Designing a nanobody against a Wzt C-terminal domain-containing protein

A protein surface built mainly of β-strands poses a mixed chemical problem. Its exposed nonpolar groups offer something to bury, but its charged and polar groups give up water when covered and need new partners in return. Such a site is the subject here, on a Wzt C-terminal domain-containing protein from a Gammaproteobacteria bacterium. The binder is a nanobody of 113 residues. All structures and binding outcomes that follow come from calculation, not from measurement.

The target sequence, which may be one domain of the protein: MGRGSYRPTDETISTNFEATLVIQEDDQGVLIDTSIAVQSGPQLEWGIWIVPDEYGTYSITARGTALNASGIGKMESVPHVGMLWTEGGEAYITFAIFALRDSHGVRGFVREQASTLTWELALHPQQEVVTGGNVVSIGPRRR

The starting nanobody: DVQLVESGGGLVQPGGSLRLSCAASESISKLNGMAWYRQGPGEQRELVAVISVSGFPNYADSVKGRFTISRDNAKNMVYLLMSNLRPEDTAVYYCNRVGSGPWGQGTQVTVSS

Computed backbone of the complex, before any changes:
């Protein structure tokens, strides 16, 4: 469970969202079921599949309601970092996952043409946590 | 205690098709992501396909374009449609939630002329 927000760079007001991640892992890879509820906005869902590749990185494939994307990450230890490109090549998404005291934070941005949106998300296992939101920066969370 | 029963295997010629079924004893919506795995003679079990709770699939490279995973949450069923089968697809196929054991009996698929 998590709460986050996002803000386009040309705006001063952030939009809040809630995120639920169900993470399932075996020796073949990691599946992340992501559900995002944007305040006064849409419900978005993604299935994210993460597997090691032969280059010492992880291959990431995200398929969802709003967009499909794929990319890579360096995810052997925190902070995990990576980048995804949308299927049409129109946008890219960055993320960084870092440890907090008893939870995890995620930050990143989305670039589409000349527009940039920053986002952040605070995650807490098995409980809903409201953290990270502020008046100046925030964005939707994906992994 | 969730029970998963695989069926639909059999003997098929190369190039043929089979549809595997996986019946669950309780709601698969509560099991989240589901997958098909296979284990060939003398080999380690490998993931073949995975499908998220919302129905978004991903595949191993060796089967991409030939196999289709699907789920029917209302019927508590997971399916694997296998097309253009090759001898190297010969294996026991297992259905499970991602990251869970124990394994069921599986269903044998044999591709032979």
């Amino acid at each position: 469970m998590g709460r986050g927000s996002y803000r386009p760079t040309d705006e001063t007001i952030s939009t809040n969202f809630e995120a639920t991640l169900v993470i399932q892992e075996d020796d073949q890879g990691v599946l992340i079921d992501t559900s995002i509820a944007v305040q006064s906005g849409p419900q978005l869902e993604w299935g994210i599949w993460i597997v090691p590749d032969e280059y010492g990185t992880y291959s990431i494939t995200a398929r969802g309601t709003a967009l499909n994307a794929s990319g890579i990450g360096k995810m052997e230890s925190v902070p995990h970092v990576g980048m995804l490109w949308t299927e049409g090549g129109e946008a890219y998404i960055t993320f960084a996952i870092f440890a907090l005291r008893d939870s995890h934070g995620v930050r990143g941005f989305v670039r589409e043409q000349a527009s940039t949106l920053t986002w952040e998300l605070a995650l807490h296992p098995q409980q809903e946590v409201v953290t990270g939101g502020n008046v100046v920066s925030i964005g939707p969370r994906r992994r | 205690d969730v029970q998963l029963v695989e069926s639909g295997g059999g003997l098929v010629q190369p190039g043929g098709s089979l549809r595997l079924s996986c019946a669950a004893s309780e709601s698969i919506s509560k099991l989240n992501g589901m997958a098909w795995y296979r284990q060939g003679p003398g080999e380690q079990r490998e993931l073949v396909a995975v499908i998220s709770v919302s129905g978004f699939p991903n595949y191993a490279d060796s089967v991409k374009g030939r196999f289709t995973i699907s789920r029917d949450n209302a019927k508590n069923m997971v399916y694997l449609l296998m097309s253009n089968l090759r001898p190297e697809d010969t294996a026991v196929y297992y259905c499970n939630r991602v990251g869970s054991g124990p394994w069921g009996q599986g269903t044998q698929v044999t591709v032979s002329s």

Residues are numbered sequentially along each chain, not by an antibody scheme. In the starting model, the nanobody's CDR1 and CDR3 loops meet target Gln24, while CDR2 spreads over target Leu31, Asp33, Glu45, Trp49 and Arg63. The framework also takes part: binder Tyr37 hydrogen-bonds to target Asp26, and binder Arg45 and Leu47 form backbone hydrogen bonds with target Gln28. Each step mutates the incumbent, meaning the best design so far, and is judged against it.

Step 1. P57E replaces a CDR2 proline that has a backbone hydrogen bond with target Arg63. The mutation is predicted to be tolerated, with essentially no change, and the incumbent stays. Glu57 only grazes Arg63, while binder Phe56 gains contact with target Gly47. A glutamate near an arginine might suggest a salt bridge, but none appears in the model.

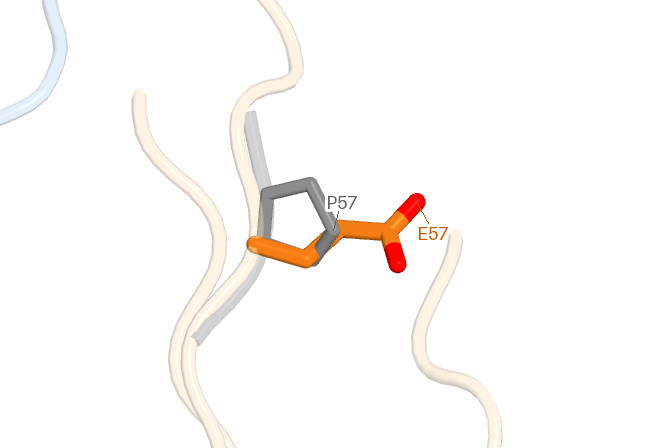
P57E, with the old binder laid onto the new pose and no target residue near enough to draw; close-ups show old side chains in gray, new ones in orange and target residues in blue. These views use one predicted model apiece and draw its polar contacts as dashes; some don't hold up in repeat predictions, and the text doesn't count them.

Step 2. K30Q and G33L alter CDR1, and S54A alters CDR2. Lys30 has no steady contact with the target, Gly33 has a backbone hydrogen bond with target Gln24, and Ser54 hydrogen-bonds to target Glu45. The calculation strongly disfavors the combination, which is dropped. It yields no reliable binding geometry, so new contacts cannot be read. Leucine may crowd the space at position 33, and alanine lacks the serine hydroxyl, but their effects cannot be separated.

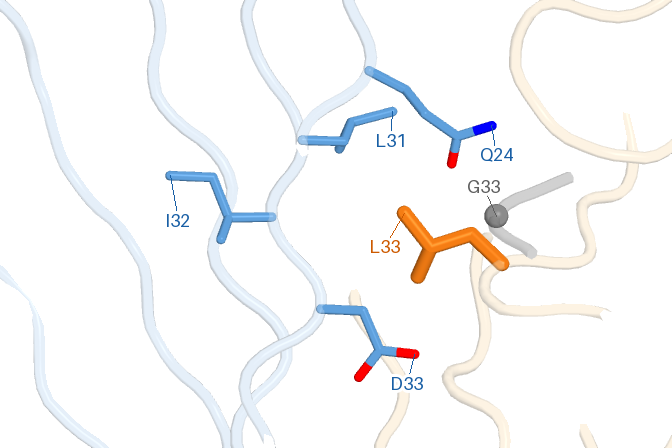
G33L beside target Gln24, Leu31, Ile32 and Asp33.

Step 3. S52K, S54Y and F56Y all fall in CDR2. Ser52 lightly brushes target Leu31, Asp33 and Gly47, Ser54 bonds to target Glu45, and Phe56 lies against target Glu45, Trp46 and the stretch from Arg63 to Thr65. Predicted binding is much weaker, and the incumbent is kept. The variant cannot be placed with confidence. Enlarging three nearby side chains may overfill this part of the interface.

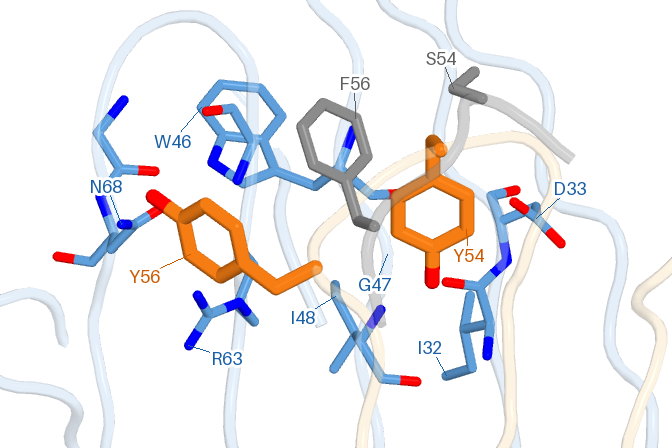
F56Y and S54Y, laid onto the earlier design's pose, near target Asp33, Trp46, Gly47, Arg63 and Gly64.

Step 4. S54D exchanges the serine that bonds to target Glu45 for an aspartate. This single mutation is predicted to be severely damaging and is discarded. No dependable pose emerges, but electrostatics offers a likely reason: the new carboxylate would sit near those of target Glu45 and Asp33, where it would be repelled.

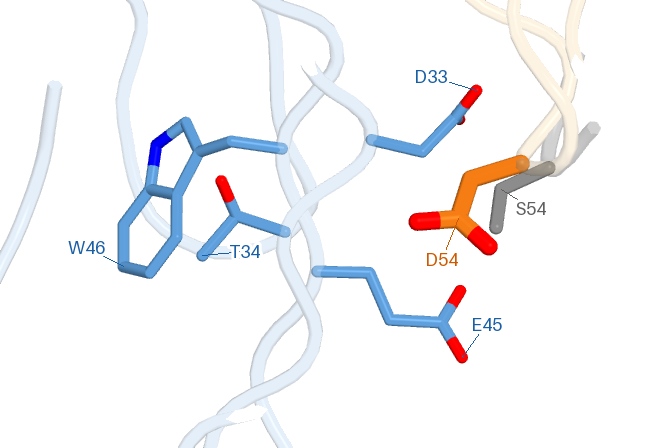
S54D, laid onto the earlier design's pose, with target Asp33, Thr34, Glu45 and Trp46.

Step 5. G33A, V53Y and G99K change one residue in each CDR. Gly33 has its backbone bond with target Gln24, Val53 rests against target Asp33 and shares a backbone hydrogen bond with it, and Gly99 skims target Glu25 and Asp26. The variant underperforms by a wide margin in silico and is set aside. Its position on the target is uncertain. Glycine permits close approach and unusual backbone angles, so losing either one could be costly, although the tyrosine may equally be responsible.

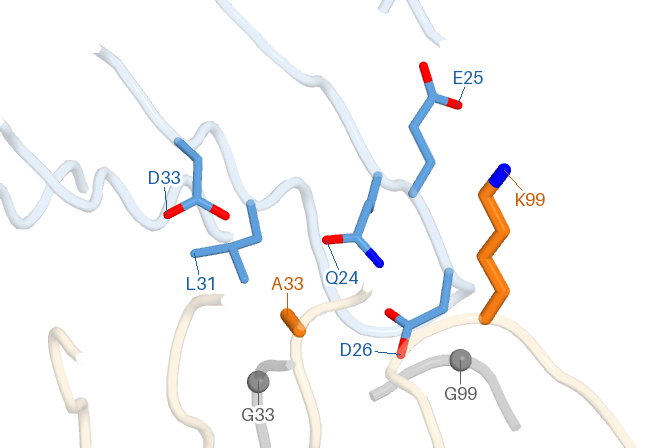
G33A and G99K with target Gln24, Glu25, Asp26, Leu31 and Asp33.

Step 6. L31Y mutates the binder's Leu31, a CDR1 residue whose link to the target is a backbone hydrogen bond with Gln24. The calculation disfavors the change, so leucine remains. There is no trustworthy model of the new complex, and the old contacts do not explain the loss, since tyrosine has the same backbone. An effect on the shape of the loop is one possibility.

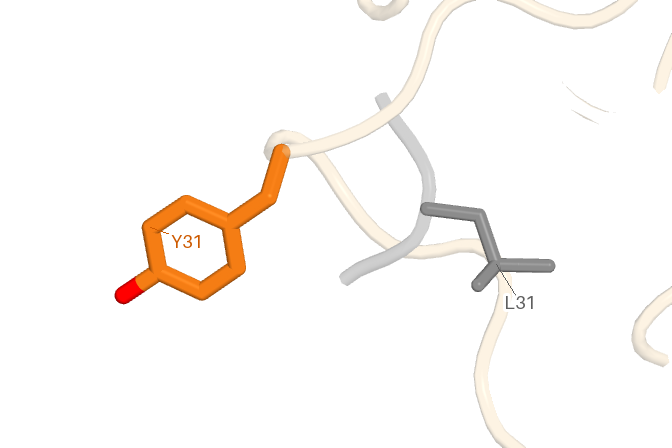
L31Y, laid onto the earlier design's pose, with no target residue close enough to be drawn.

Step 7. S52R and N58W in CDR2 are combined with V98Y in CDR3. Ser52 has only glancing contacts, Asn58 lies against target Trp49 and Thr61, and Val98 touches target Gln24 and Leu31, with a backbone hydrogen bond to the former. Together the mutations are predicted to destabilize the complex greatly, and none is retained. The calculation settles on no credible arrangement. All three add considerable bulk around the middle of the site, perhaps more than it can hold.

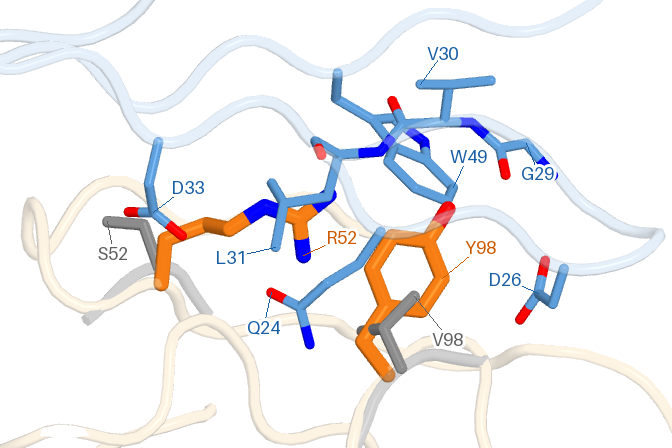
V98Y and S52R, laid onto the earlier design's pose, near target Gln24, Asp26, Leu31, Asp33 and Trp49.

Step 8. V50I and I51F in CDR2 accompany G99V in CDR3. Val50 sits against target Leu31 and Trp49, Ile51 scarcely reaches target Leu31, and Gly99 lies at the edge of target Glu25 and Asp26. Predicted binding is far weaker, leaving the incumbent in place. With no secure pose, the cause stays open. Each replacement is larger and nonpolar, which suggests that added hydrophobic surface is of little use unless it fits.

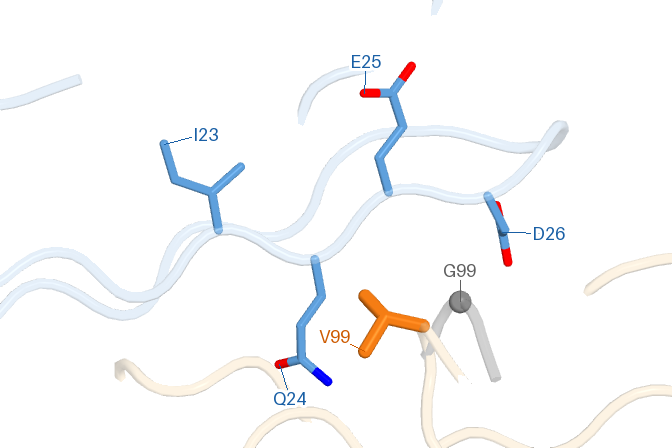
G99V, laid onto the earlier design's pose, beside target Ile23, Gln24, Glu25 and Asp26.

Step 9. F56I puts a branched aliphatic side chain in place of the CDR2 ring that covers target Glu45, Trp46, Arg63, Gly64 and Thr65. The mutant underperforms in silico, and Phe56 is kept. Its binding mode is unresolved. Isoleucine is also hydrophobic, so the loss probably reflects shape: a flat ring can cover a broad, shallow patch that a shorter, branched group cannot.

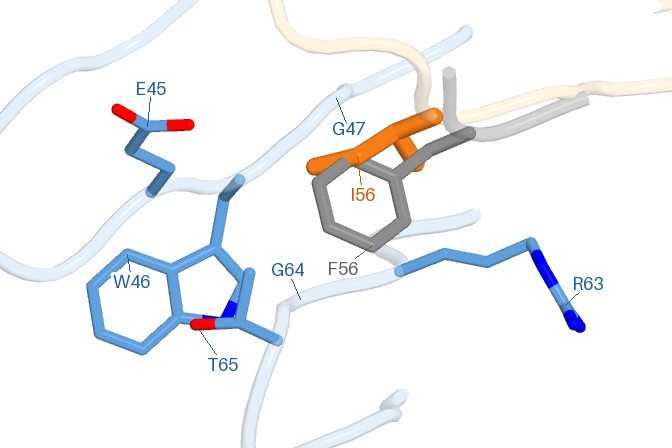
F56I with target Glu45, Trp46, Gly47, Arg63, Gly64 and Thr65.

Step 10. G33N in CDR1 is joined by R97L and G99V in CDR3. Gly33 bonds through its backbone to target Gln24, Arg97 just reaches the same residue, and Gly99 skirts target Glu25 and Asp26. The set is predicted to be highly damaging and is not carried forward. No convincing complex is modelled. Every variant so far that replaces Gly33 or Gly99 has fared badly, hinting that these positions have little room, though neither has been changed alone.

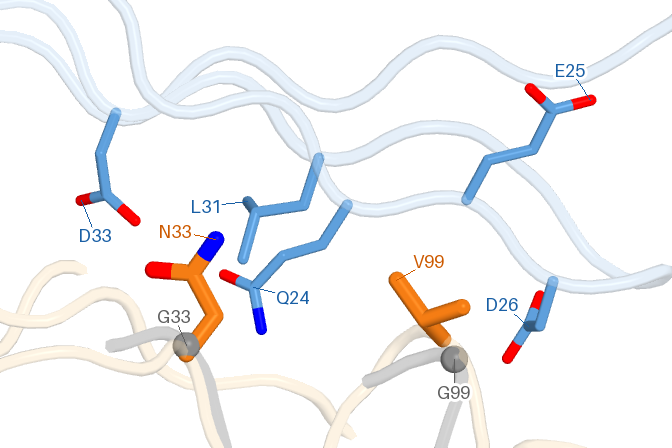
G99V and G33N, laid onto the earlier design's pose, with target Gln24, Glu25, Asp26, Leu31 and Asp33.

Step 11. S52Q lengthens the CDR2 serine that makes slight contact with target Leu31, Asp33 and Gly47. The calculation heavily disfavors it, and the serine stays. Again the pose is unreliable. Since a neutral glutamine alone does this much harm in the prediction, size is a plausible cause, and that also fits the variants carrying lysine or arginine here. A residue with few contacts does not necessarily have space around it.

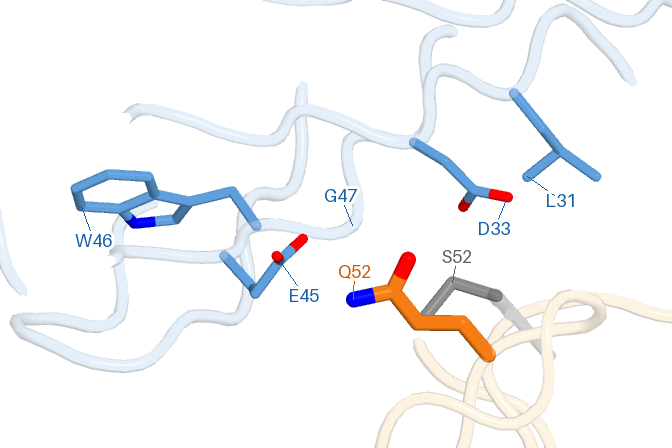
S52Q among target Leu31, Asp33, Glu45, Trp46 and Gly47.

Step 12. N32F replaces the CDR1 asparagine that rests against target Val22. The mutation is predicted to be advantageous, and this variant becomes the incumbent. Phe32 keeps the contact with Val22 and extends to target Val130. The ring probably helps by burying nonpolar surface on both valines.

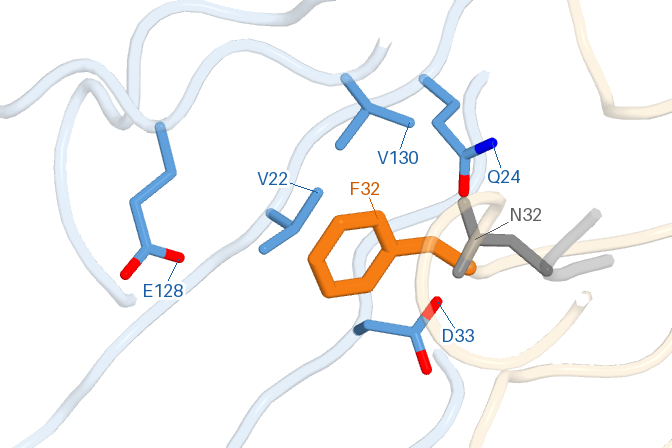
N32F with target Val22, Gln24, Asp33, Glu128 and Val130.

Step 13. S54R, made on the Phe32 design, replaces the serine hydrogen-bonded to target Glu45. Predicted binding is weaker, so the incumbent is unchanged. Arg54 does form salt bridges with target Asp33 and Glu45, plus a backbone hydrogen bond with Asp33, and binder Ser52 now bonds to Asp33 too. However, binder Leu31 loses its bond to target Gln24, Phe32 shifts from target Val22 to Gln24, and Val53 no longer nestles against Asp33. These losses may outweigh the new charge pairs.

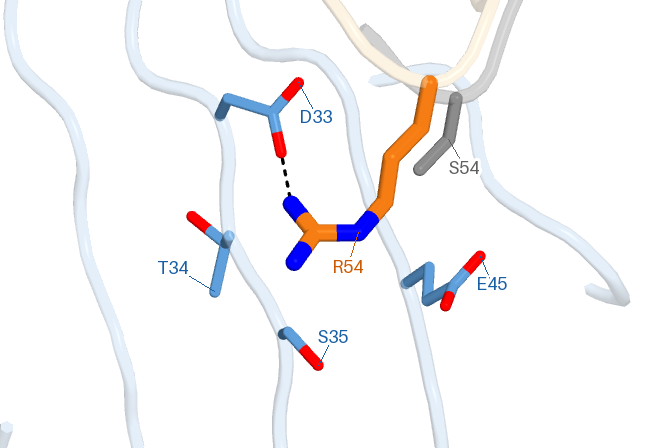
S54R with target Asp33, Thr34, Ser35 and Glu45.

Step 14. V53K, S54R and N58F are made together in CDR2 of the Phe32 design. Val53 contacts target Asp33, Ser54 bonds to target Glu45, and Asn58 touches target Trp49 and Thr61. This variant outperforms the incumbent in silico and replaces it. Lys53 preserves the contacts with Asp33, and Arg54 makes salt bridges with Asp33 and Glu45. Phe58 keeps the asparagine's partners and adds target Leu31, Gly47, Ile48 and Arg63, while Phe56 gains target Gly47. CDR1 shifts as in step 13, with binder Leu31 losing its bond and Phe32 trading target Val22 for Gln24. Because S54R alone is disfavored, the gain appears to require V53K, N58F or both. The broad footprint of Phe58 is an attractive explanation, but no variant isolates it.

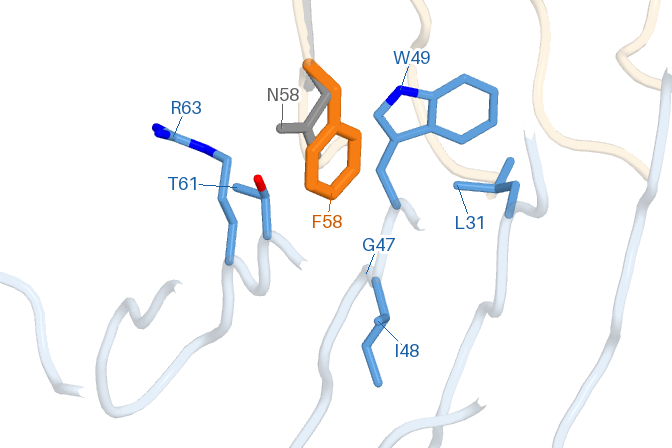
N58F with target Leu31, Gly47, Ile48, Trp49, Thr61 and Arg63.

Step 15. F32N restores the original CDR1 asparagine, removing a ring that now lies against target Gln24. The reversal is predicted to stabilize the complex and is adopted. Asn32 contacts target Val22, binder Leu31 regains its backbone bond with target Gln24, and Ser52 settles against target Leu31. The ring seems to be useful while it reaches the valines, but to obstruct CDR1 once CDR2 has changed. A mutation's value can thus depend on the rest of the interface.

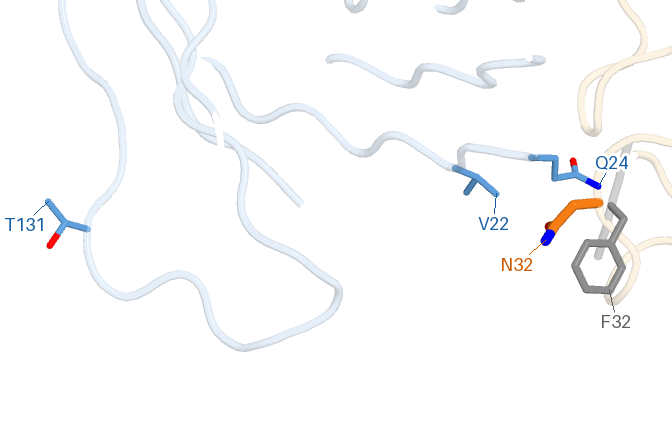
F32N with target Val22, Gln24 and Thr131.

The best design overall is that of step 15, which differs from the start by V53K, S54R and N58F. Its predicted binding is much stronger than the starting nanobody's, and its interface is modelled with confidence.

The final sequence: DVQLVESGGGLVQPGGSLRLSCAASESISKLNGMAWYRQGPGEQRELVAVISKRGFPFYADSVKGRFTISRDNAKNMVYLLMSNLRPEDTAVYYCNRVGSGPWGQGTQVTVSS

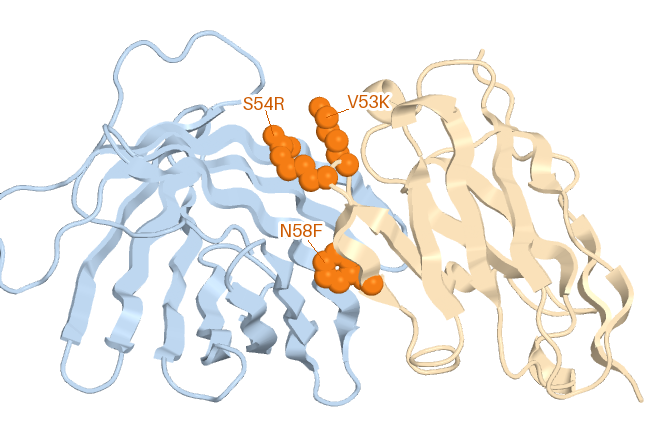
The whole final complex, with the target in pale blue, the binder in pale orange and the side chains that differ from the start as orange spheres.

For this target, the predictions favor a binder whose CDR2 carries much of the side-chain contact. Aromatic rings at binder positions 56 and 58 cover the surface around target Trp46, Gly47, Trp49 and Arg63, and the compact Val50 and Val98 meet target Leu31. Arg54 pairs with the acidic target residues Asp33 and Glu45, but is favored only in the company of Lys53 and Phe58, and Lys53 itself has no steady target contact in the final model. Hydrogen bonds complete the interface: binder Leu31 and Gly33 with target Gln24, Tyr37 and Gly99 with target Asp26, Arg45 and Leu47 with target Gln28, and Pro57 with target Arg63. With this CDR2, asparagine is preferred to phenylalanine at position 32.

The calculations argue against an acid at binder position 54, a long side chain at 52, isoleucine in place of the ring at 56, and tyrosine at 31. More tentatively, since the evidence comes from combined mutations, they favor keeping the glycines at 33 and 99.